Nanobody substitutions against a Paenibacillus peptidase S24-like protein

Target, a peptidase S24-like protein from Paenibacillus: MGKFFYRVNDDGMSGDYIHDGDLVLISETQYVSPNEISAIASDLDISRILLRRVTTDGSVYILVPSNPEYELESREEILVVGKVIKKVI

Starting nanobody, numbered sequentially along the chain: QVQLVESGGGLVQAGDSLRLSCAASGRTFLTPAAGWFRQALGKEREFVAVIRLIDGSTYYTDSVKGRFTISRDNAKNTVYLQMNSLKPEDTAVYYCARALRQRVRGYYEPEKYDYWGQGTQVTVSS

The two are predicted to dock like this:
């Protein structure tokens, strides 16, 4: 079970004081919890990671930003690589 | 980065039981679902069972309900298929599979699975 640092590349979680360019510590996990910020990879080589809270309507996942300028996204499937456990200033 | 190895196949009589095992190695923490498929001679690979690791829920194809049980041992990174009351129609190569992507629904299609074992033959004689 591993942890890795990730440099944030959008402002989607600015309501949680996580901004573009910030460094976060991600703990590897496959699990999703509504109170945690999940790390969602775009592909298997993990070239891009999106940080969002995740919920569901029973049919799809809904990716929830904490920044009101960002829209909700719905996805039929997600590639979960971890969760944020710490912001590194 | 996940390798899957099936074991436990063999030749048995109708009415017998058999337990298949699927041992996983590598980064199994990224596989939120595990499934079993089978392929009989001259037929397409078909869904048998799935277990979702997020909530532990299971689903089975109708022809095996009440006879087969999928289960998991987290400490051993192993998924099992307990097959009871075997019938000649259960004769097939059985494959285990793991999915990297989480879905709310729909692990029935082979295309939803990212890693596959090599298969183990189950033959049920009458």
């Amino acid at each position: 079970m591993g942890k890795f640092f990730y440099r944030v590349n959008d402002d989607g979680m600015s309501g949680d004081y996580i901004h573009d360019g910030d460094l976060v510590l991600i703990s590897e996990t496959q699990y999703v919890s509504p109170n945690e910020i999940s790390a969602i990879a775009s592909d298997l080589d993990i070239s891009r990671i999106l940080l969002r809270r995740v919920t569901t309507d029973g049919s799809v996942y809904i990716l929830v930003p904490s920044n009101p300028e960002y829209e909700l996204e719905s996805r039929e499937e997600i590639l979960v690589v971890g969760k944020v456990i710490k912001k590194v200033i | 980065q996940v390798q899957l190895v099936e074991s436990g196949g063999g030749l048995v009589q109708a009415g017998d039981s058999l337990r298949l095992s699927c041992a996983a190695s590598g980064r199994t923490f990224l596989t939120p679902a595990a499934g079993w498929f089978r392929q009989a001679l001259g037929k397409e690979r078909e869904f048998v069972a799935v277990i979702r690791l997020i909530d532990g829920s299971t689903y089975y194809t109708d022809s095996v309900k009440g006879r087969f049980t999928i289960s998991r041992d987290n400490a051993k990174n192993t998924v099992y298929l307990q097959m009871n009351s075997l019938k000649p129609e259960d004769t097939a190569v059985y494959y285990c599979a793991r999915a990297l992507r989480q879905r709310v629904r729909g692990y029935y299609e082979p295309e939803k699975y990212d890693y596959w074992g090599q298969g183990t033959q189950v033959t049920v004689s009458s």

All structures and binding outcomes here are computed predictions, and none has been checked by experiment.

1. The starting nanobody is the first incumbent, the design to beat. Its Leu53, in CDR2, grazes the target's Tyr31, and its Leu100, in CDR3, rests against the target's Leu44. Is Leu53Phe/Leu100Tyr predicted to bind at least as well? Result: No, it falls short. Tyr100 still meets Leu44, Phe53 brushes the target's Gln30, and some new packing appears nearby. However, the binder's Gln102 loses its hydrogen bond to the Gln30 backbone, and its Arg101 leaves the target's Leu79. The added bulk may disturb the seating of CDR3.

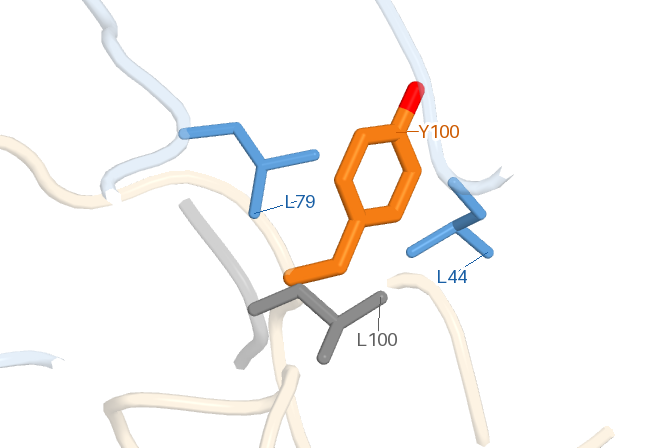
Leu100Tyr beside the target's Leu44 and Leu79, with the old side chain gray, the new one orange and target residues blue. Each close-up shows one of several predicted models, with close polar atoms joined by dashes; only those that persist from model to model count as bonds in the text.

2. The binder's Leu30, in CDR1, lies against Val81 on a target strand, while its Leu53 only skims the target's Tyr31. How would you describe the predicted impact of Leu30Phe/Leu53Tyr on binding? Result: Negative, most likely. No reliable bound structure emerges. Either ring may fit poorly where a leucine sat, but there are no contacts to show which.

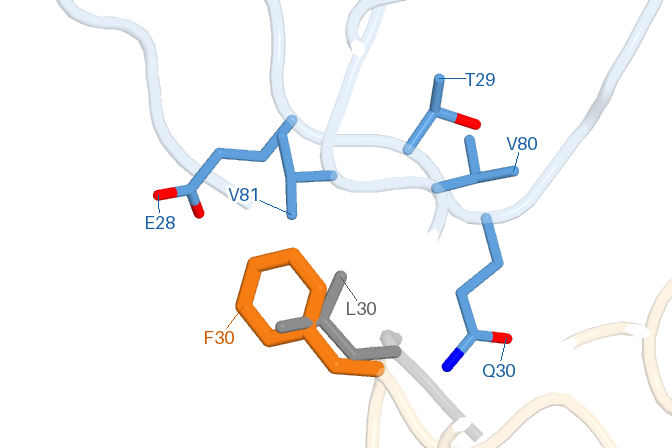
Leu30Phe with the target's Glu28, Gln30 and Val81.

3. In CDR1, Arg27 forms a salt bridge with the target's Glu28, and Pro32 lightly touches the target's Gln30. Does Arg27Val/Pro32Asp cost anything in predicted binding? Result: Yes, a great deal, and the placement of the binder becomes uncertain. Valine cannot form the salt bridge, and aspartate brings negative charge toward a surface with several glutamates. Either could contribute.

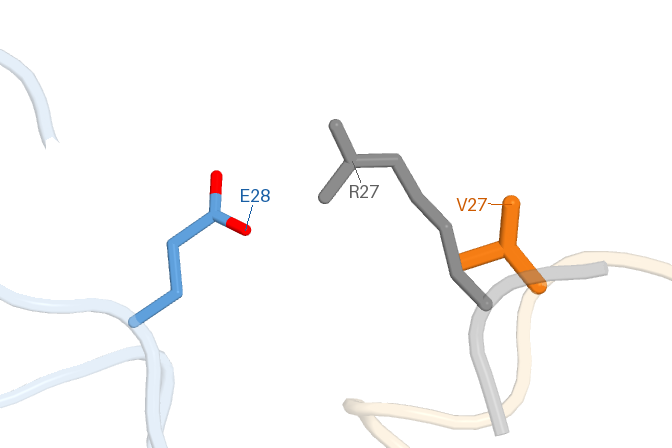
Arg27Val beside the target's Glu28.

4. In CDR3, Arg101 lies along the target's Glu77 and Leu79, and Arg103 forms salt bridges with the target's Glu76 and Glu77. Is Arg101Asp/Arg103Pro likely to hurt the modelled interaction? Result: Yes, severely. No dependable complex is predicted. The pair replaces attraction to this acidic loop with probable repulsion, and proline also restricts the backbone and removes its hydrogen-bond donor.

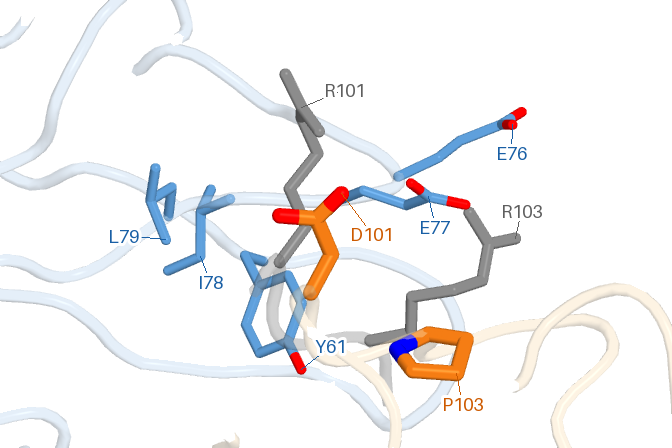
Arg101Asp/Arg103Pro with the target's Tyr61 and Glu76 through Leu79.

5. The binder's Leu53 has slight contact with the target's Tyr31, and Arg105, in CDR3, leans on the target's Ser59. Does Leu53Met/Arg105Trp make the binder stickier in the prediction? Result: No, less sticky. Met53 only grazes the target's Gln30, Trp105 scarcely reaches its Gly58 and Ser59, and the binder's Arg101 loses contact with Leu79 on the target. The large indole seems to find little to cover on this small, polar stretch of loop.

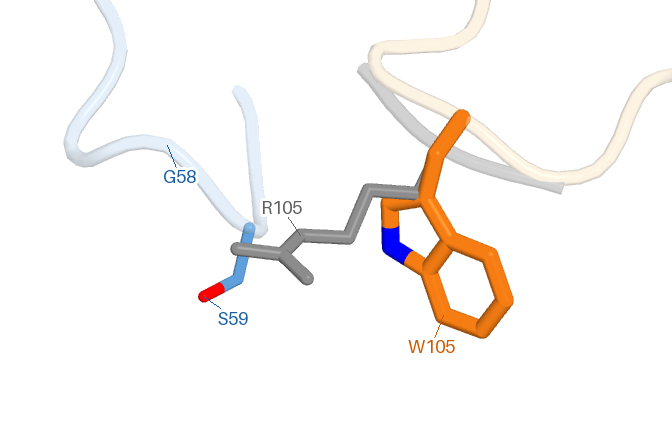
Arg105Trp beside the target's Gly58 and Ser59.

6. Phe29, in CDR1, sits against the target's Glu28 and Thr29, and Leu53, in CDR2, skims its Tyr31. What does Phe29Trp/Leu53Tyr do to predicted affinity? Result: It lowers it, leaving no trustworthy binding arrangement. Tyr53 is shared with step 2, which makes it a suspect, although neither pair isolates it.

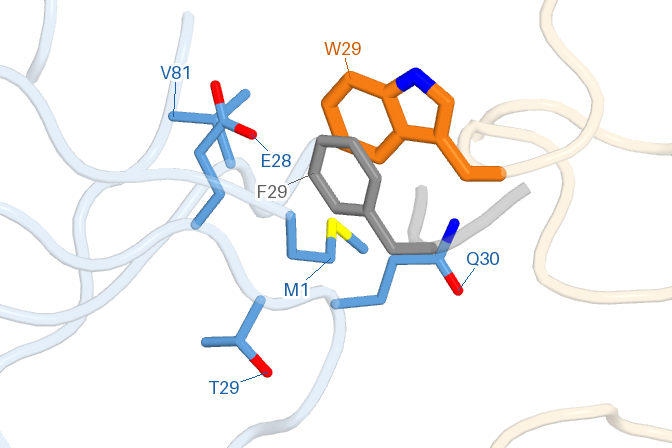
Phe29Trp with the target's Met1, Glu28, Thr29 and Gln30.

7. The binder's Leu53 makes only glancing contact with the target's Tyr31. Does Leu53Ser alone match the incumbent in predicted binding? Result: No, it falls short. Ser53 packs against Tyr31, the binder's Leu30 reaches the target's Gln30, and its Arg103 gains a backbone hydrogen bond to the target's Tyr61. Meanwhile, the binder's Phe29 and Arg101 lose the target's Glu28 and Leu79, respectively. These mixed changes do not clearly explain the decline. Leucine may help shape the binding loops despite touching so little.

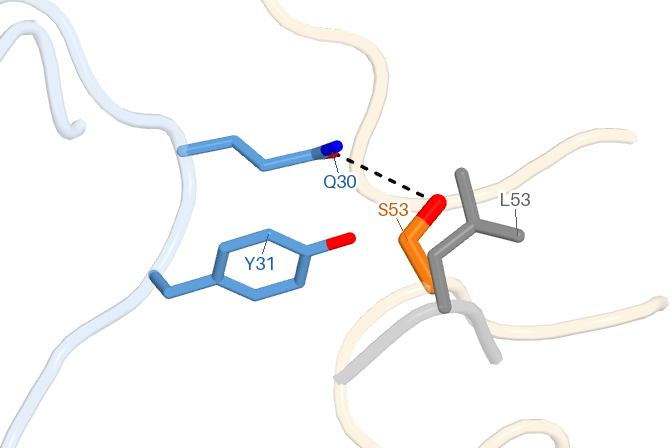
Leu53Ser beside the target's Gln30 and Tyr31.

8. The binder's Phe29 covers the target's Glu28 and Thr29, whereas Tyr107, in CDR3, has no consistent contact with the target. What is the expected impact of Phe29Ser/Tyr107Leu on binding? Result: Strongly negative, most likely, with no convincing complex. Serine gives up a broad hydrophobic side chain, and Tyr107 could be supporting CDR3 from within. The two effects cannot be separated.

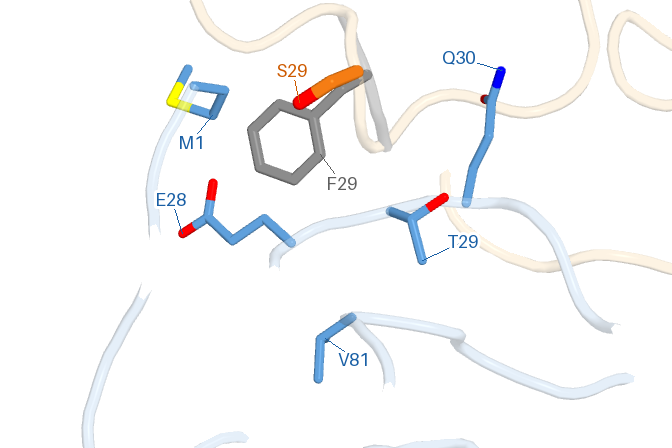
Phe29Ser with the target's Glu28, Thr29 and Gln30.

9. The binder's Phe29 rests on the target's Glu28 and Thr29, and Ile54, in CDR2, brushes its Tyr31. Does Phe29Met/Ile54Val cost any predicted binding? Result: No, binding roughly holds, and the incumbent stays. Both new residues make only faint contact with the target's Gln30. The ring's packing therefore looks dispensable, at least when a sizeable hydrophobic residue takes its place.

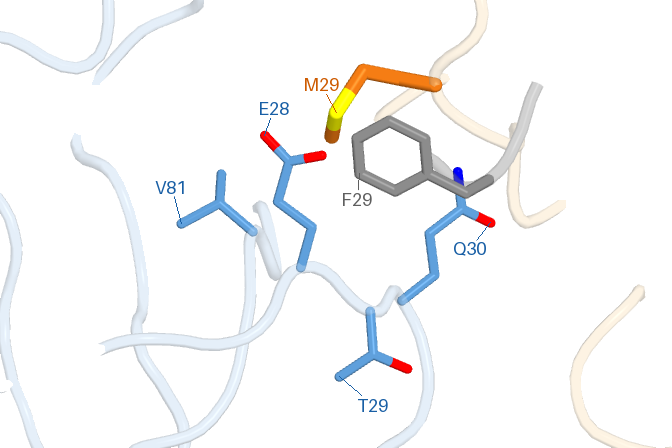
Phe29Met with the target's Glu28, Thr29 and Gln30.

10. The binder's Phe29 contacts the target's Glu28 and Thr29. Is Phe29Trp alone likely to hurt the modelled interaction? Result: No, it probably stays about the same, so the incumbent is kept. Trp29 packs against the target's Met1 and Glu28, apparently finding room without adding benefit. This points to Leu53Tyr, alone or in combination, as the trouble in step 6.

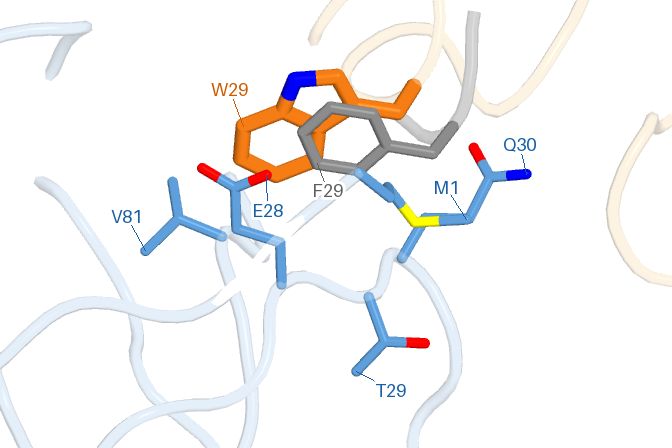
Phe29Trp near the target's Met1, Glu28 and Thr29.

11. Pro32, in CDR1, just reaches the target's Gln30, and Arg101, in CDR3, lies over its Glu77 and Leu79. Is Pro32Val/Arg101Tyr predicted to make the binder stickier? Result: Yes, stickier, and it becomes the incumbent. Val32 packs properly against Gln30, while Tyr101 keeps both of the arginine's partners. Backbone hydrogen bonds appear from the binder's Leu30 to the target's Gln30 and from its Arg103 to the target's Tyr61, though its Phe29 slips off the target's Glu28. Arg101 had no salt bridge to lose, and a ring plausibly suits Leu79 better. Replacing proline may also let CDR1 settle, so the credit belongs to the pair.

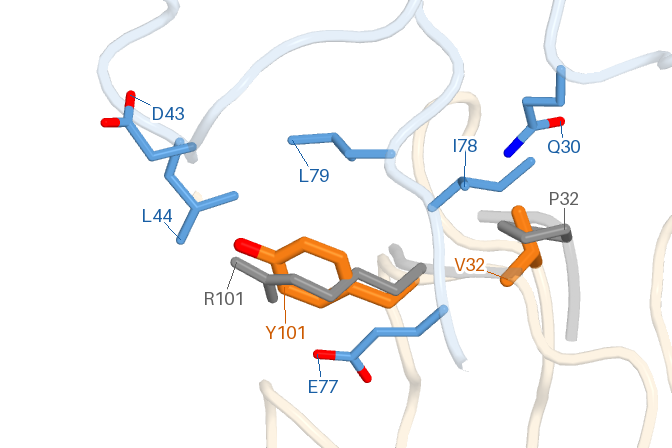
Pro32Val/Arg101Tyr with the target's Gln30, Leu44, Glu77 and Leu79.

12. The binder's Gln102 hydrogen-bonds to the backbone of the target's Gln30, packs against its Tyr61 and pairs backbone to backbone with its Ile78. The neighbouring Arg103 has a backbone hydrogen bond to Tyr61 and salt bridges to the target's Glu76 and Glu77. What does Gln102Ile/Arg103Asn do to predicted affinity? Result: It lowers it sharply, and the binder has no well-defined placement. Isoleucine's side chain cannot hydrogen-bond and asparagine has no charge, so two polar anchors probably disappear together.

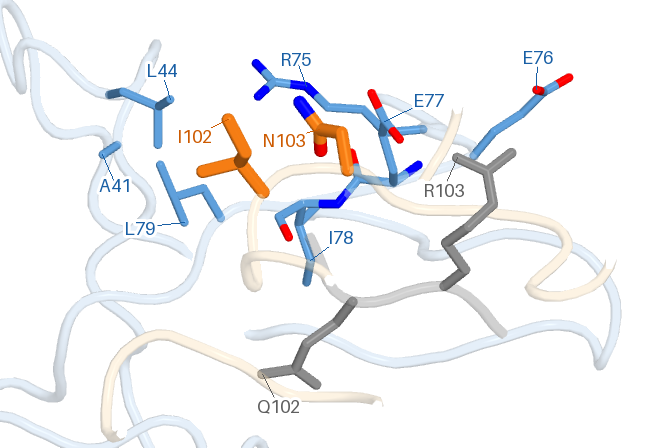
Gln102Ile/Arg103Asn laid onto the incumbent's pose, near the target's Glu76, Glu77 and Ile78.

13. In the incumbent, Phe29 makes a backbone hydrogen bond to the target's Gln30, and Val104, in CDR3, nestles against the target's Gly58, Ser59, Val60 and Tyr61. Does Phe29Ser/Val104Ala at least equal it in predicted binding? Result: No, it falls far short. Ser29 merely grazes Gln30, Ala104 no longer reaches Gly58, and the binder's Arg105 loses a hydrogen bond to the Gly58 backbone. Reduced hydrophobic bulk at either site could be responsible, and Ser29 also features in the large drop of step 8.

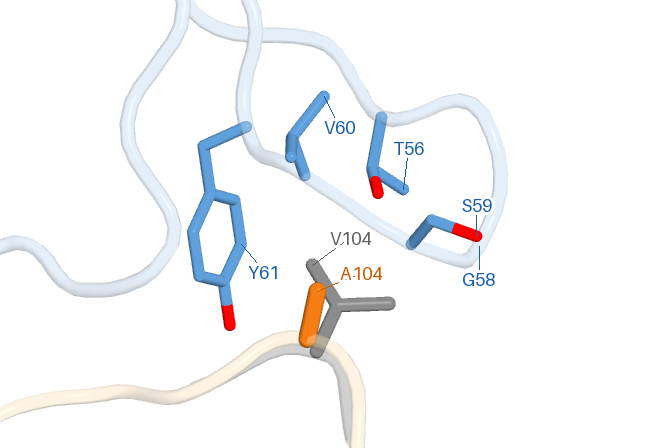
Val104Ala with the target's Thr56 and Gly58 through Tyr61.

14. The binder's Val104 covers the target's stretch from Gly58 to Tyr61. How would you describe the predicted impact of Val104Asn? Result: Strongly negative, most likely. No credible bound structure remains. Asparagine is not much larger than valine, so polarity is the likelier cause: an amide is costly to bury against the target's Val60 and Tyr61 unless it finds hydrogen-bond partners.

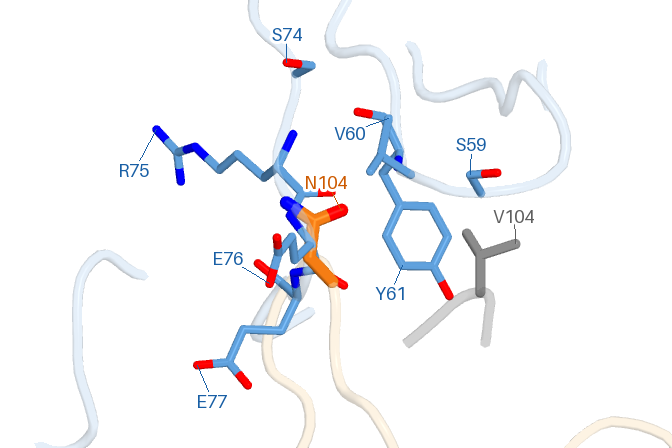
Val104Asn laid onto the incumbent's pose, near the target's Ser59, Val60, Tyr61 and Glu76.

15. Leu100, in CDR3, presses against Leu44 in a target loop. Does Leu100Ala cost anything in predicted binding? Result: No, it gains binding and becomes the incumbent. Ala100 only lightly touches the target's Leu44, Ile78 and Leu79, but the binder's Tyr101 now packs against Leu44. The smaller side chain apparently makes room for its neighbour, which also fits the decline with bulky Tyr100 in step 1.

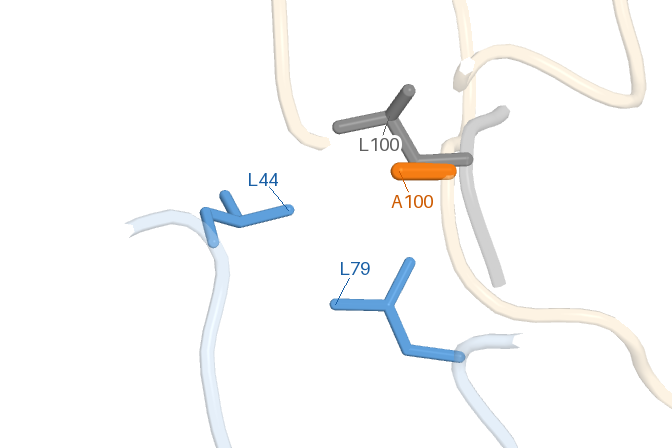
Leu100Ala beside the target's Leu44 and Leu79.

16. The binder's Arg103 packs and forms a salt bridge with the target's Glu77, and its backbone hydrogen-bonds to the target's Tyr61. Asp114, also in CDR3, contacts the target's Leu44. Is Arg103Lys/Asp114Met likely to hurt the modelled interaction? Result: Yes, it likely does. Met114 still contacts Leu44 and Lys103 keeps the backbone bond, but both interactions with Glu77 vanish. Lysine's charge may not replace the reach and flat shape of arginine's guanidinium group, though Met114 could share the blame.

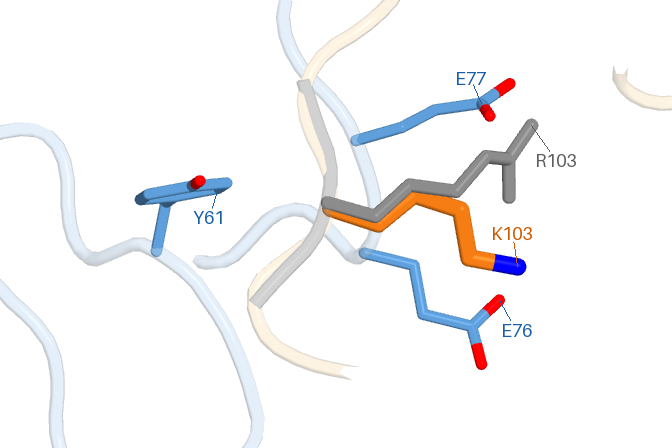
Arg103Lys with the target's Tyr61, Glu76 and Glu77.

17. The binder's Gln102 hydrogen-bonds to the backbones of the target's Gln30 and Ile78 and rests on its Tyr61, while the binder's Val104 covers the target's Gly58 through Tyr61. Is Gln102Asn/Val104Phe predicted to make the binder stickier? Result: Yes, stickier, and it becomes the incumbent. Asn102 preserves all three interactions, and Phe104 keeps the valine's contacts while extending to Thr56 on a target strand. The binder's Val32 gains the target's Tyr31, and its Ile54 leaves Gln30. Wider hydrophobic coverage is a plausible reason, consistent with steps 13 and 14, but the shorter amide may contribute too.

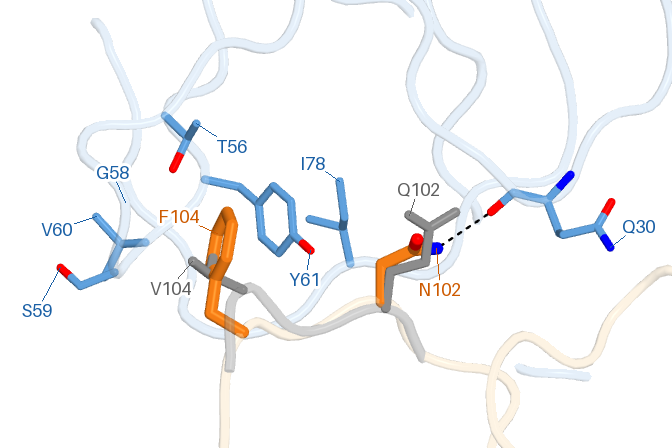
Gln102Asn/Val104Phe with the target's Gln30, Thr56, Gly58 through Tyr61, and Ile78.

The best design overall carries Pro32Val/Leu100Ala/Arg101Tyr/Gln102Asn/Val104Phe. It is predicted to bind far better than the starting nanobody, with a confidently modelled interface.

Final sequence: QVQLVESGGGLVQAGDSLRLSCAASGRTFLTVAAGWFRQALGKEREFVAVIRLIDGSTYYTDSVKGRFTISRDNAKNTVYLQMNSLKPEDTAVYYCARAAYNRFRGYYEPEKYDYWGQGTQVTVSS

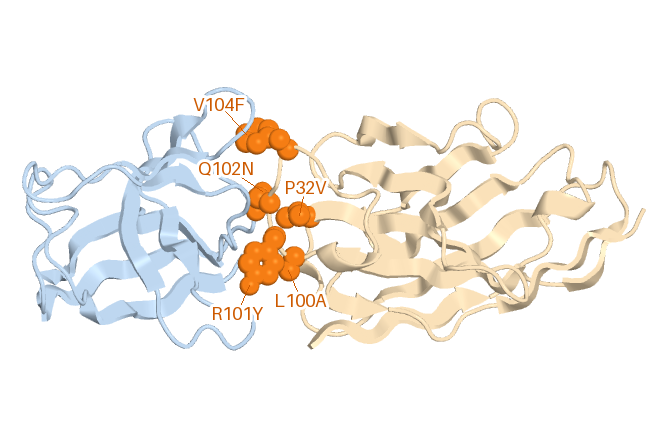
The whole final complex, with the target pale blue, the binder pale orange and side chains that differ from the start as orange spheres.

The predictions favor an interface carried by binder positions 101 to 104 in CDR3. They favor tyrosine at 101, across the target's Leu44 and Glu77 through Leu79, with a small residue at 100 to give it room. Position 102 suits an amide that can hydrogen-bond to the target's Gln30 backbone, 103 suits arginine facing the target's Glu77, and 104 suits a hydrophobic side chain, with phenylalanine spanning the target's Thr56 and Gly58 through Tyr61. In support, the binder's Val32 and Ile54 pack at the target's Gln30 and Tyr31, its Asp114 meets Leu44, and its position 29 tolerates several large hydrophobic residues.

The predictions weigh against asparagine at binder position 104 and against replacing Leu53, despite its slight contact. On the evidence of paired substitutions only, they also discourage giving up Arg103, shrinking 29 to serine or 104 to alanine, enlarging 100, and placing aspartate at 32 or 101.